The starting design is a 94-residue minibinder with four helices, and its target is a DUF3427 domain-containing protein from Moraxella.

Target sequence: MTANFQLNKKYKRSDVLDLIGVPKNGHRGGVYTTGYFKFENAYYLFVNIGIEGRTGHDYDNKFLSDDEIYWFAKSNAKMGQSQIQELLNPKTSINLFYREDNRDDFTYFGKVKAISYQDMKPVQITWRIVGDI

Starting binder sequence: NEEFERYMAENERFAERTTELAESLDLSPDQRRAARNYKRAYRAVLRAEREAHEAGETDIPHELEDELSEATDDFEDALLDHGVDFEEFERRAR

The two are predicted to dock like this:
Amino acid sequence: MTANFQLNKKYKRSDVLDLIGVPKNGHRGGVYTTGYFKFENAYYLFVNIGIEGRTGHDYDNKFLSDDEIYWFAKSNAKMGQSQIQELLNPKTSINLFYREDNRDDFTYFGKVKAISYQDMKPVQITWRIVGDI
Amino acid sequence: NEEFERYMAENERFAERTTELAESLDLSPDQRRAARNYKRAYRAVLRAEREAHEAGETDIPHELEDELSEATDDFEDALLDHGVDFEEFERRAR
């Protein structure tokens, strides 16, 4: 099931999962509740920007501009992992949601493309909004 | 209510199966801690969901959702460190 998200609209994670068709039993404790994942034909990123104390790197995620987010992958993610390679050279859309406060819903940033990366541990990627959606 | 109880039963079973699978993996002490934290956070969310249902509400405290999300990420990292793919692990526990 393909969903269209509205730019700058806020969504709860559960609302996003409902809209894309994740069954309710997938809404808790599995891959679809992690920071980034693929479901059917798209990737979904849920990014905490400047939020202290979660994964050790959420605080370091930051806006570089209105259209660009600097982002840290999971602590053990490496360039050789298939998921990282797919994010850097995707065959599907990548949808990014962000929040700047743990008490807030996620704001839909847009569909994004990696414009640069750092081959470090964890891998770091600069995401830019794709212009034509 | 019958649909809610089915949902709860499925999630309770998933929680038990993830515990059983994790115990079978000969995890390190740090990895086992991640698995325990995951189970604790997961059960806290399930309790909150039942309480919300009994109160006629649909939402649970977001702190519990965030704690489970963090524990899930940590557990995924621990499994990856042990050479186990989380998506495959979840599929087996399902």
């Amino acid at each position: 099931m393909t969903a269209n998200f509205q730019l700058n609209k806020k969504y709860k994670r559960s609302d996003v999962l409902d809209l894309i068709g994740v069954p309710k039993n997938g809404h808790r404790g599995g891959v679809y509740t992690t920071g980034y994942f693929k479901f059917e034909n798209a990737y979904y990123l849920f990014v905490n920007i400047g939020i202290e104390g979660r994964t050790g790197h959420d605080y370091d995620n930051k806006f570089l501009s209105d259209d660009e987010i600097y982002w840290f992958a999971k602590s053990n993610a490496k360039m050789g992992q298939s998921q990282i390679q797919e994010l850097l050279n995707p065959k599907t859309s990548i949808n990014l949601f962000y929040r700047e406060d743990n008490r807030d819903d996620f704001t839909y940033f847009g569909k994004v493309k990696a414009i640069s990366y750092q081959d470090m541990k964890p891998v770091q990627i600069t995401w830019r909004i794709v212009g034509d959606i | 209510n019958e649909e809610f109880e089915r949902y709860m039963a499925e999630n309770e079973r998933f929680a038990e199966r993830t515990t059983e699978l994790a115990e079978s993996l000969d995890l390190s002490p740090d990895q086992r801690r991640a698995a325990r934290n995951y189970k604790r956070a997961y059960r806290a969310v399930l309790r909150a969901e039942r309480e919300a249902h009994e109160a006629g509400e649909t939402d649970i405290p977001h702190e519990l959702e965030d704690e489970l999300s963090e524990a899930t990420d940590d557990f995924e990292d621990a499994l990856l460190d042990h050479g186990v793919d989380f998506e495959e692990f979840e599929r087996r526990a399902r």

Binder helix 3 runs along a basic surface, pairing acidic side chains with target Arg28, Arg54, Lys74, Arg99 and Arg103. Helices 2 and 4 meet the target's glycine-rich stretch from Arg28 to Val31, and helix 1 rests against target Lys24.

All structures and effects of substitutions here come from computational prediction, with nothing measured. Each round modifies the best design so far and is judged against it.

## Round 1: T72H

Binder Thr72, in helix 3, lightly brushes target Gly29, Gly30, Thr33 and Thr34. Histidine here is predicted to weaken binding greatly, and the variant cannot be placed reliably on the target. The ring probably needs more room than there is so close to the target backbone. Threonine stays.

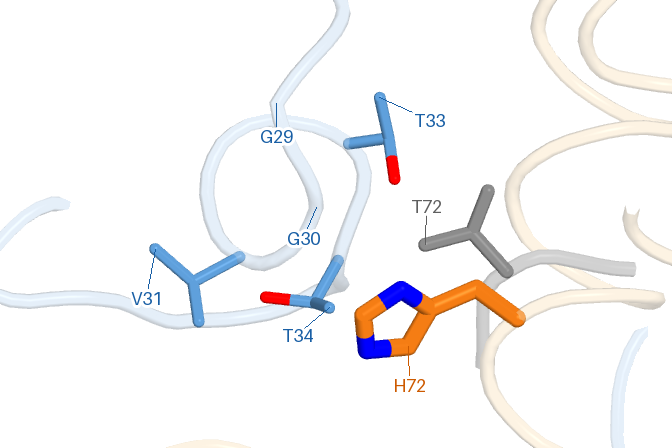
T72H, with the old side chain in gray, the new one in orange, and target Gly29, Gly30, Val31, Thr33 and Thr34 in blue. These views use one predicted model apiece and draw its polar contacts as dashes; some don't hold up in repeat predictions, and the text doesn't count them.

## Round 2: Y42K and E70A

Binder Tyr42, in helix 2, lies against target Arg28 and Gly29, while Glu70 in helix 3 forms a salt bridge with target Arg54. Together the substitutions are predicted to weaken binding, and both are dropped. The lysine hydrogen-bonds to the backbone of target Arg28, but the alanine makes no lasting contact. Losing the aromatic ring or the salt bridge could be responsible.

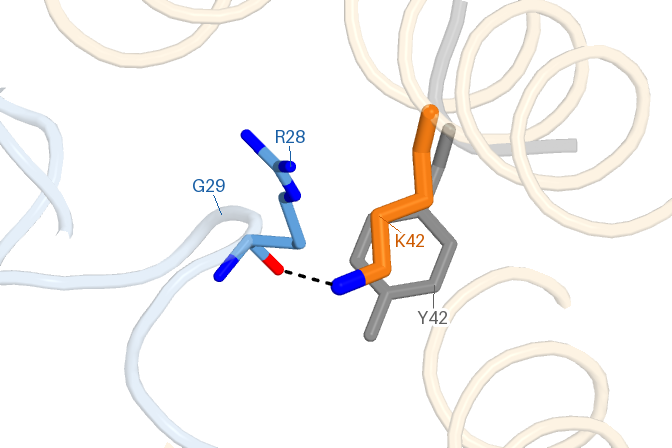
Y42K beside target Arg28 and Gly29.

## Round 3: L68Y and E90Y

Binder Leu68, in helix 3, just reaches target Gly29. Binder Glu90, in helix 4, touches target Gly30 and hydrogen-bonds to the backbone of Val31. Predicted binding weakens, so the starting design stands. The new Tyr68 bonds to the backbone of target Arg28, but binder Tyr90 and Tyr38 lack the bonds previously made to target Val31 and Gly29. The added rings may crowd this stretch.

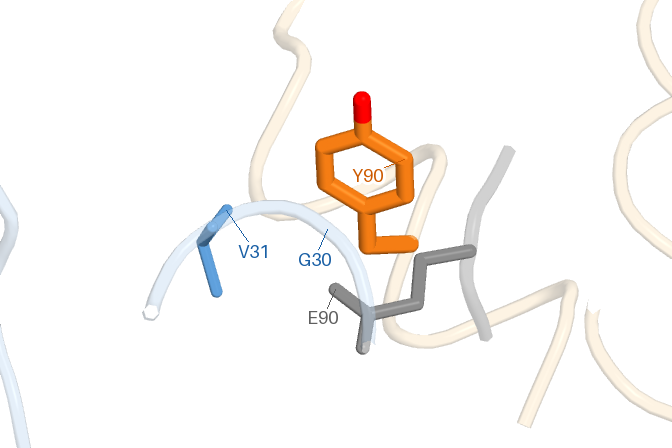
E90Y next to target Gly30 and Val31.

## Round 4: N11V and L68N

Binder Asn11, in helix 1, grazes target Asn25 and Arg28, much as binder Leu68 grazes target Gly29. This pair is predicted to strengthen binding and is carried forward. The valine rests on target Asn25, the new asparagine hydrogen-bonds to the backbone of target Arg28, and binder Glu10 gains a bond to target Asn25. Compact side chains seem to turn loose contacts into useful ones, though either substitution could account for the gain.

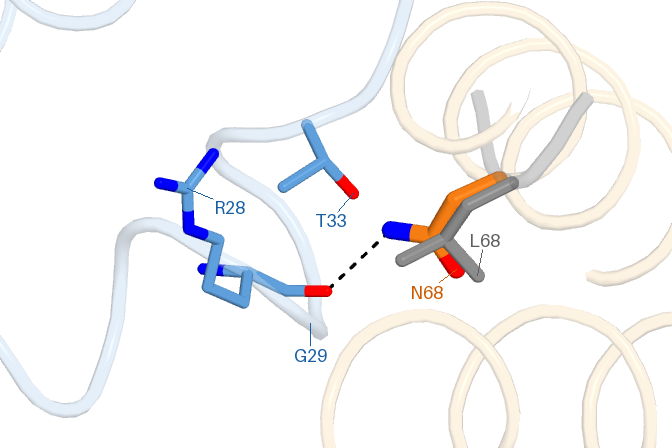
L68N with target Arg28, Gly29 and Thr33.

## Round 5: D73R

In helix 3, binder Asp73 sits against target Thr34 and hydrogen-bonds to the backbone of Gly35. Arginine is predicted to weaken binding sharply and is discarded. It gives up both contacts and lies against target Lys74, while binder Asp77 loses its own bonds to the target backbone. The likely problem is that a short hydrogen-bond acceptor has become a long cation beside another positive charge.

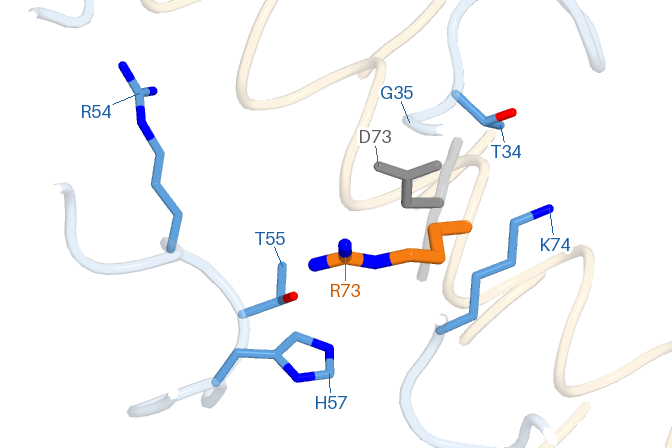
D73R among target Thr34, Gly35, Arg54 and Lys74.

## Round 6: D66Q

Binder Asp66, also in helix 3, forms a salt bridge with target Arg99. The neutral amide is predicted to strengthen binding, and it joins the best design so far. Glutamine only skims target Asn48, Ile51, Glu52, Arg99 and Asn102, so its own contacts do not explain the gain. Nearby, binder His62 picks up contacts with target Asp104 and Asp105, which suggests that this end of the helix settles differently.

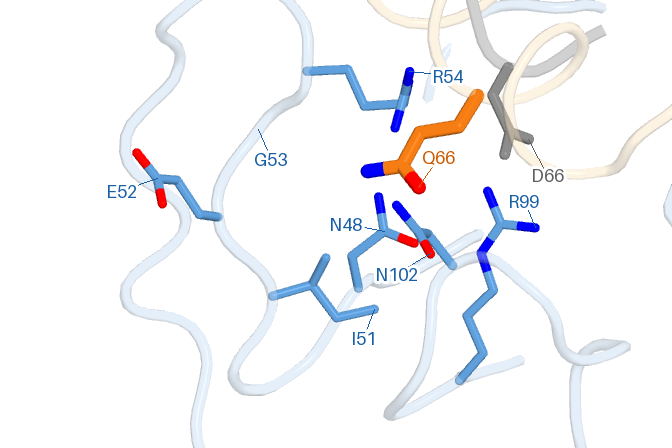
D66Q near target Asn48, Ile51, Glu52, Arg99 and Asn102.

## Round 7: E63A and Q66D

Binder Glu63, early in helix 3, leans on target Arg103, and binder Gln66 has the light contacts just described. The result is weaker predicted binding, and neither change is kept. Alanine makes no stable contact, and aspartate restores the salt bridge to target Arg99 while binder His62 leaves target Asp104. Undoing the previous substitution plausibly explains the loss, though the alanine may contribute.

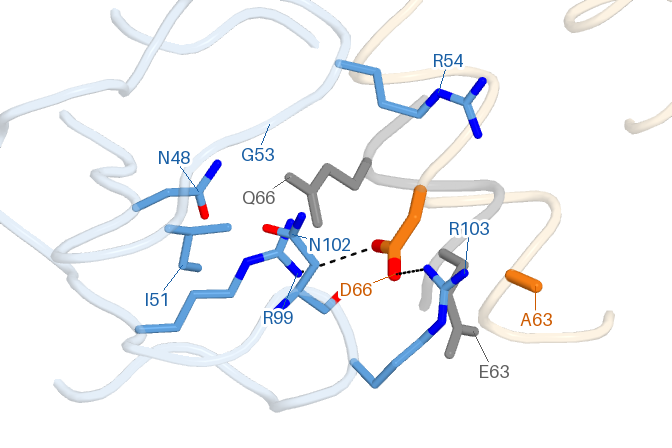
Q66D and E63A with target Asn48, Arg99, Asn102 and Arg103.

## Round 8: F14Q and D59Q

Binder Phe14, in helix 1, makes glancing contact with target Gly29 and Gly30. Binder Asp59, in the loop before helix 3, forms a salt bridge with target Lys12. These substitutions are predicted to weaken binding severely and are set aside. The new Gln59 still touches the lysine but cannot pair with its charge, and binder Gln14 only brushes target Asn25. The lost charge, the lost ring or both may matter.

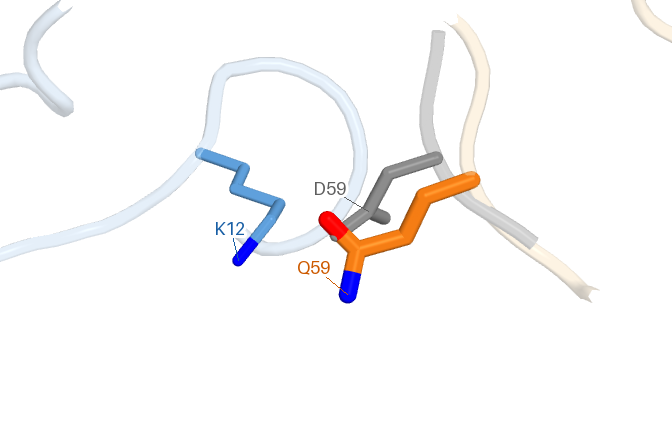
D59Q beside target Lys12.

## Round 9: E65P and L80K

Both positions lie in binder helix 3, where Glu65 forms salt bridges with target Arg13 and Arg99, and Leu80 scarcely reaches target Gln81. Predicted binding is far weaker, with no dependable bound arrangement, and the pair is dropped. Proline is the likelier cause, since it removes the charge and lacks the backbone NH that a helix needs, but the lysine is not tested separately.

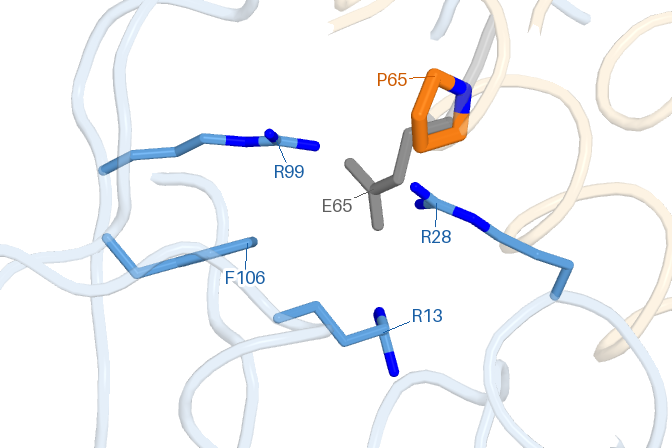
E65P, laid onto the earlier design's pose, with target Arg13, Arg28, Arg99 and Phe106.

## Round 10: I60D and E67Q

Binder loop residue Ile60 rests on target Arg28, and Glu67 in helix 3 pairs with target Arg54. Changing both is predicted to weaken binding, so both original residues stay. The aspartate gains a salt bridge to target Arg28 and a hydrogen bond to Ser14, while the glutamine keeps only faint contact with target Arg54 and Thr55. The new polar contacts apparently fail to repay the lost nonpolar packing or the lost charge pair.

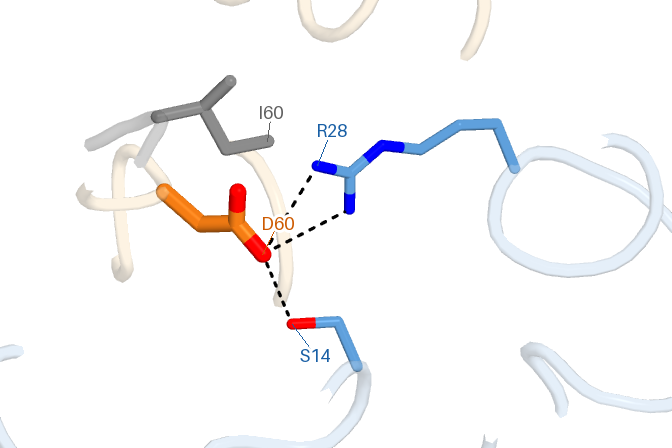
I60D with target Ser14 and Arg28.

## Round 11: H62N and D77S

Near the start of helix 3, binder His62 lies against target Arg103 and Asp104 and hydrogen-bonds to Asp105. Farther along, binder Asp77 bonds to the backbone of target Ser75 and touches Asn76. The substitutions are predicted to strengthen binding, and both are kept.

The asparagine hydrogen-bonds to target Lys12 and Asp105 and to the backbone of Arg103 and Asp104, while the serine simply touches target Asn76. Binder Asp59 also shifts its salt bridge from target Lys12 to Arg28. An amide can donate and accept hydrogen bonds at once, so the new network is a plausible cause, although the serine may share in the gain.

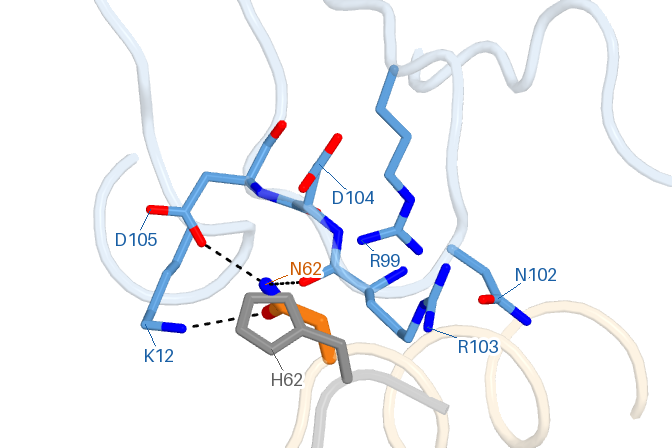
H62N among target Lys12, Arg103, Asp104 and Asp105.

## Round 12: E90D

Binder Glu90 touches target Gly30 and bonds to the backbone of Val31. Shortening it leaves predicted binding about the same, and glutamate is retained. Aspartate touches both target residues without the hydrogen bond, suggesting that this bond contributes little.

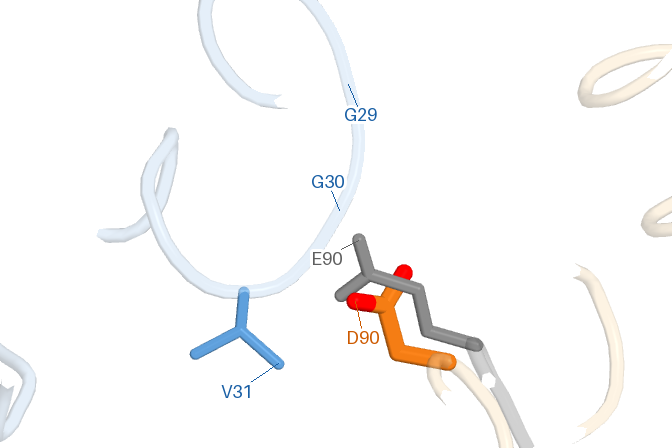
E90D next to target Gly29, Gly30 and Val31.

## Round 13: Y7V and N62H

Binder Tyr7, in helix 1, rests on target Lys24, and binder Asn62 links target Lys12 with the Arg103 to Asp105 loop. Binding is predicted to weaken, and the variant is discarded. Valine touches target Lys24 and Asn25. Histidine keeps the bond to target Asp105 but loses those to Lys12 and the loop backbone. This fits a preference for asparagine, though again a second substitution clouds the comparison.

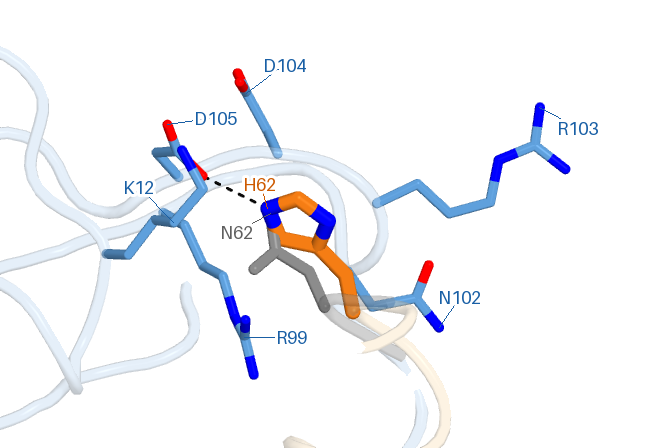
N62H with target Lys12 and the loop from Asn102 to Asp105.

## Round 14: E63K

Binder Glu63 leans on target Arg103, and its backbone hydrogen-bonds to that of target Asn102. Reversing the charge makes essentially no difference to predicted binding, so glutamate stays. Lysine loses the arginine contact but preserves the backbone bond, which probably explains the tolerance, since that bond does not involve the side chain.

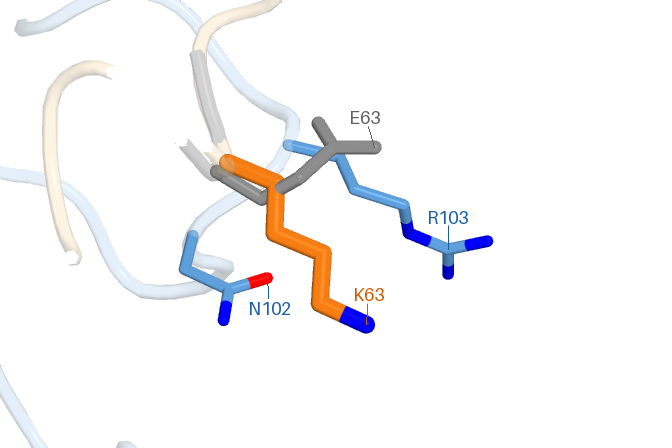
E63K beside target Asn102 and Arg103.

## Round 15: N68W and S69T

Binder Asn68 bonds to the backbone of target Arg28, and its helix 3 neighbor Ser69 bonds to target Arg13 and the backbone of Thr33. The larger pair is predicted to weaken binding and is not adopted. Tryptophan spreads over target Arg28, Gly29 and Thr33, while threonine keeps the bond to target Arg13 and touches Thr34. Neither bonds to the target backbone, and the extra packing seems a poor exchange.

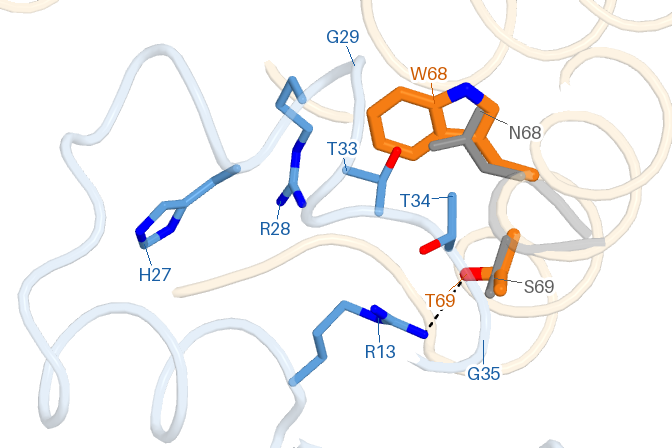
S69T and N68W with target Arg13, Arg28, Gly29, Thr33 and Thr34.

## Round 16: N68K and R94M

Binder Asn68 holds the backbone of target Arg28, and the binder's last residue, Arg94, hydrogen-bonds to the backbone of target Asn25 and Gly29. Predicted binding falls steeply, and both changes are rejected. Lysine preserves the bond to target Arg28 and touches Thr33, whereas methionine lies against target Gly26 and His27 without the arginine's bonds. Losing that terminal anchor may be costly, as may placing a positive charge near target Arg28.

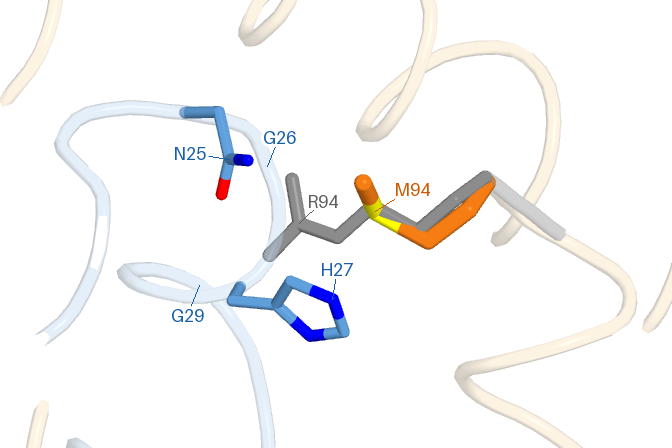
R94M near target Asn25, Gly26, His27 and Gly29.

## Round 17: D73E

Binder Asp73 now touches target Thr34 and Lys74 and bonds to the backbone of Gly35. With glutamate, predicted binding is practically unchanged, and aspartate is kept. The longer side chain makes the same contacts. Set beside the arginine of round 5, this suggests that the carboxylate matters more than its exact reach.

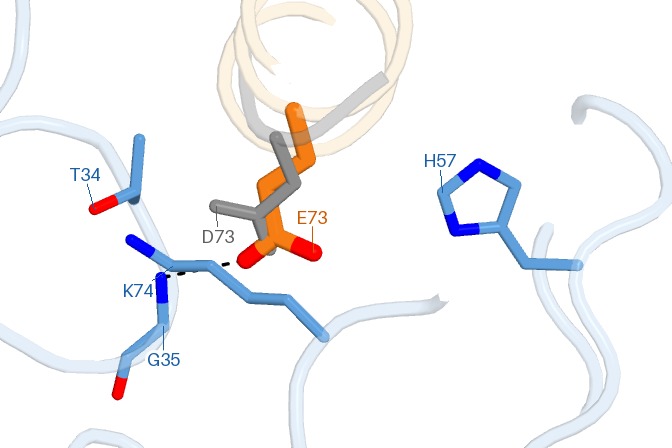
D73E among target Thr34, Gly35, His57 and Lys74.

## The resulting design

The best design overall comes from round 11 and carries N11V, H62N, D66Q, L68N and D77S. It is predicted to bind far more strongly than the starting design, with a confidently modelled interface.

Final binder sequence: NEEFERYMAEVERFAERTTELAESLDLSPDQRRAARNYKRAYRAVLRAEREAHEAGETDIPNELEQENSEATDDFESALLDHGVDFEEFERRAR

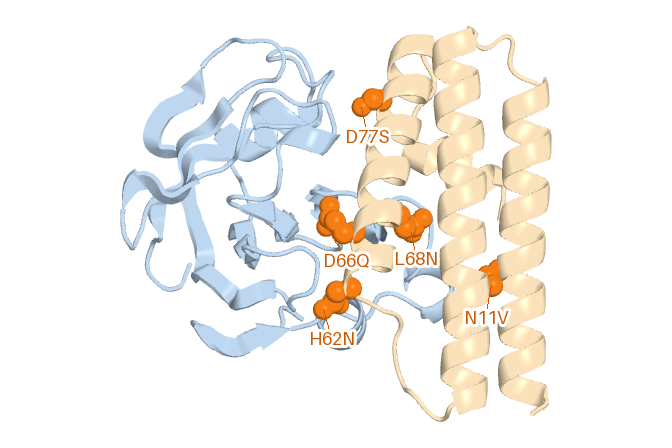
The whole final complex, with the target in pale blue, the binder in pale orange and the side chains that differ from the start as orange spheres.

## What this target wants from a binder

The predictions favor a largely acidic helix 3 whose compact polar side chains reach the target's backbone. Single substitutions give the clearest guidance: threonine over bulky histidine at binder position 72, a carboxylate of either length at 73 facing target Gly35, and glutamine over aspartate at 66, even at the cost of a salt bridge. Binder position 63 tolerates lysine, and 90 tolerates aspartate.

Paired substitutions, with less certainty, favor asparagine at binder positions 62 and 68, which bond to the target backbone around Arg103 and Arg28, along with valine at 11 and serine at 77. They also support keeping the binder's acids at 59, 65, 67 and 70, the packing of its Tyr42 and Ile60 against target Arg28, and its terminal Arg94. The changes they disfavor are bulky rings near the target's glycine-rich stretch, a positive charge at binder position 73, proline within helix 3, and larger side chains at 68 and 69 that trade backbone hydrogen bonds for packing.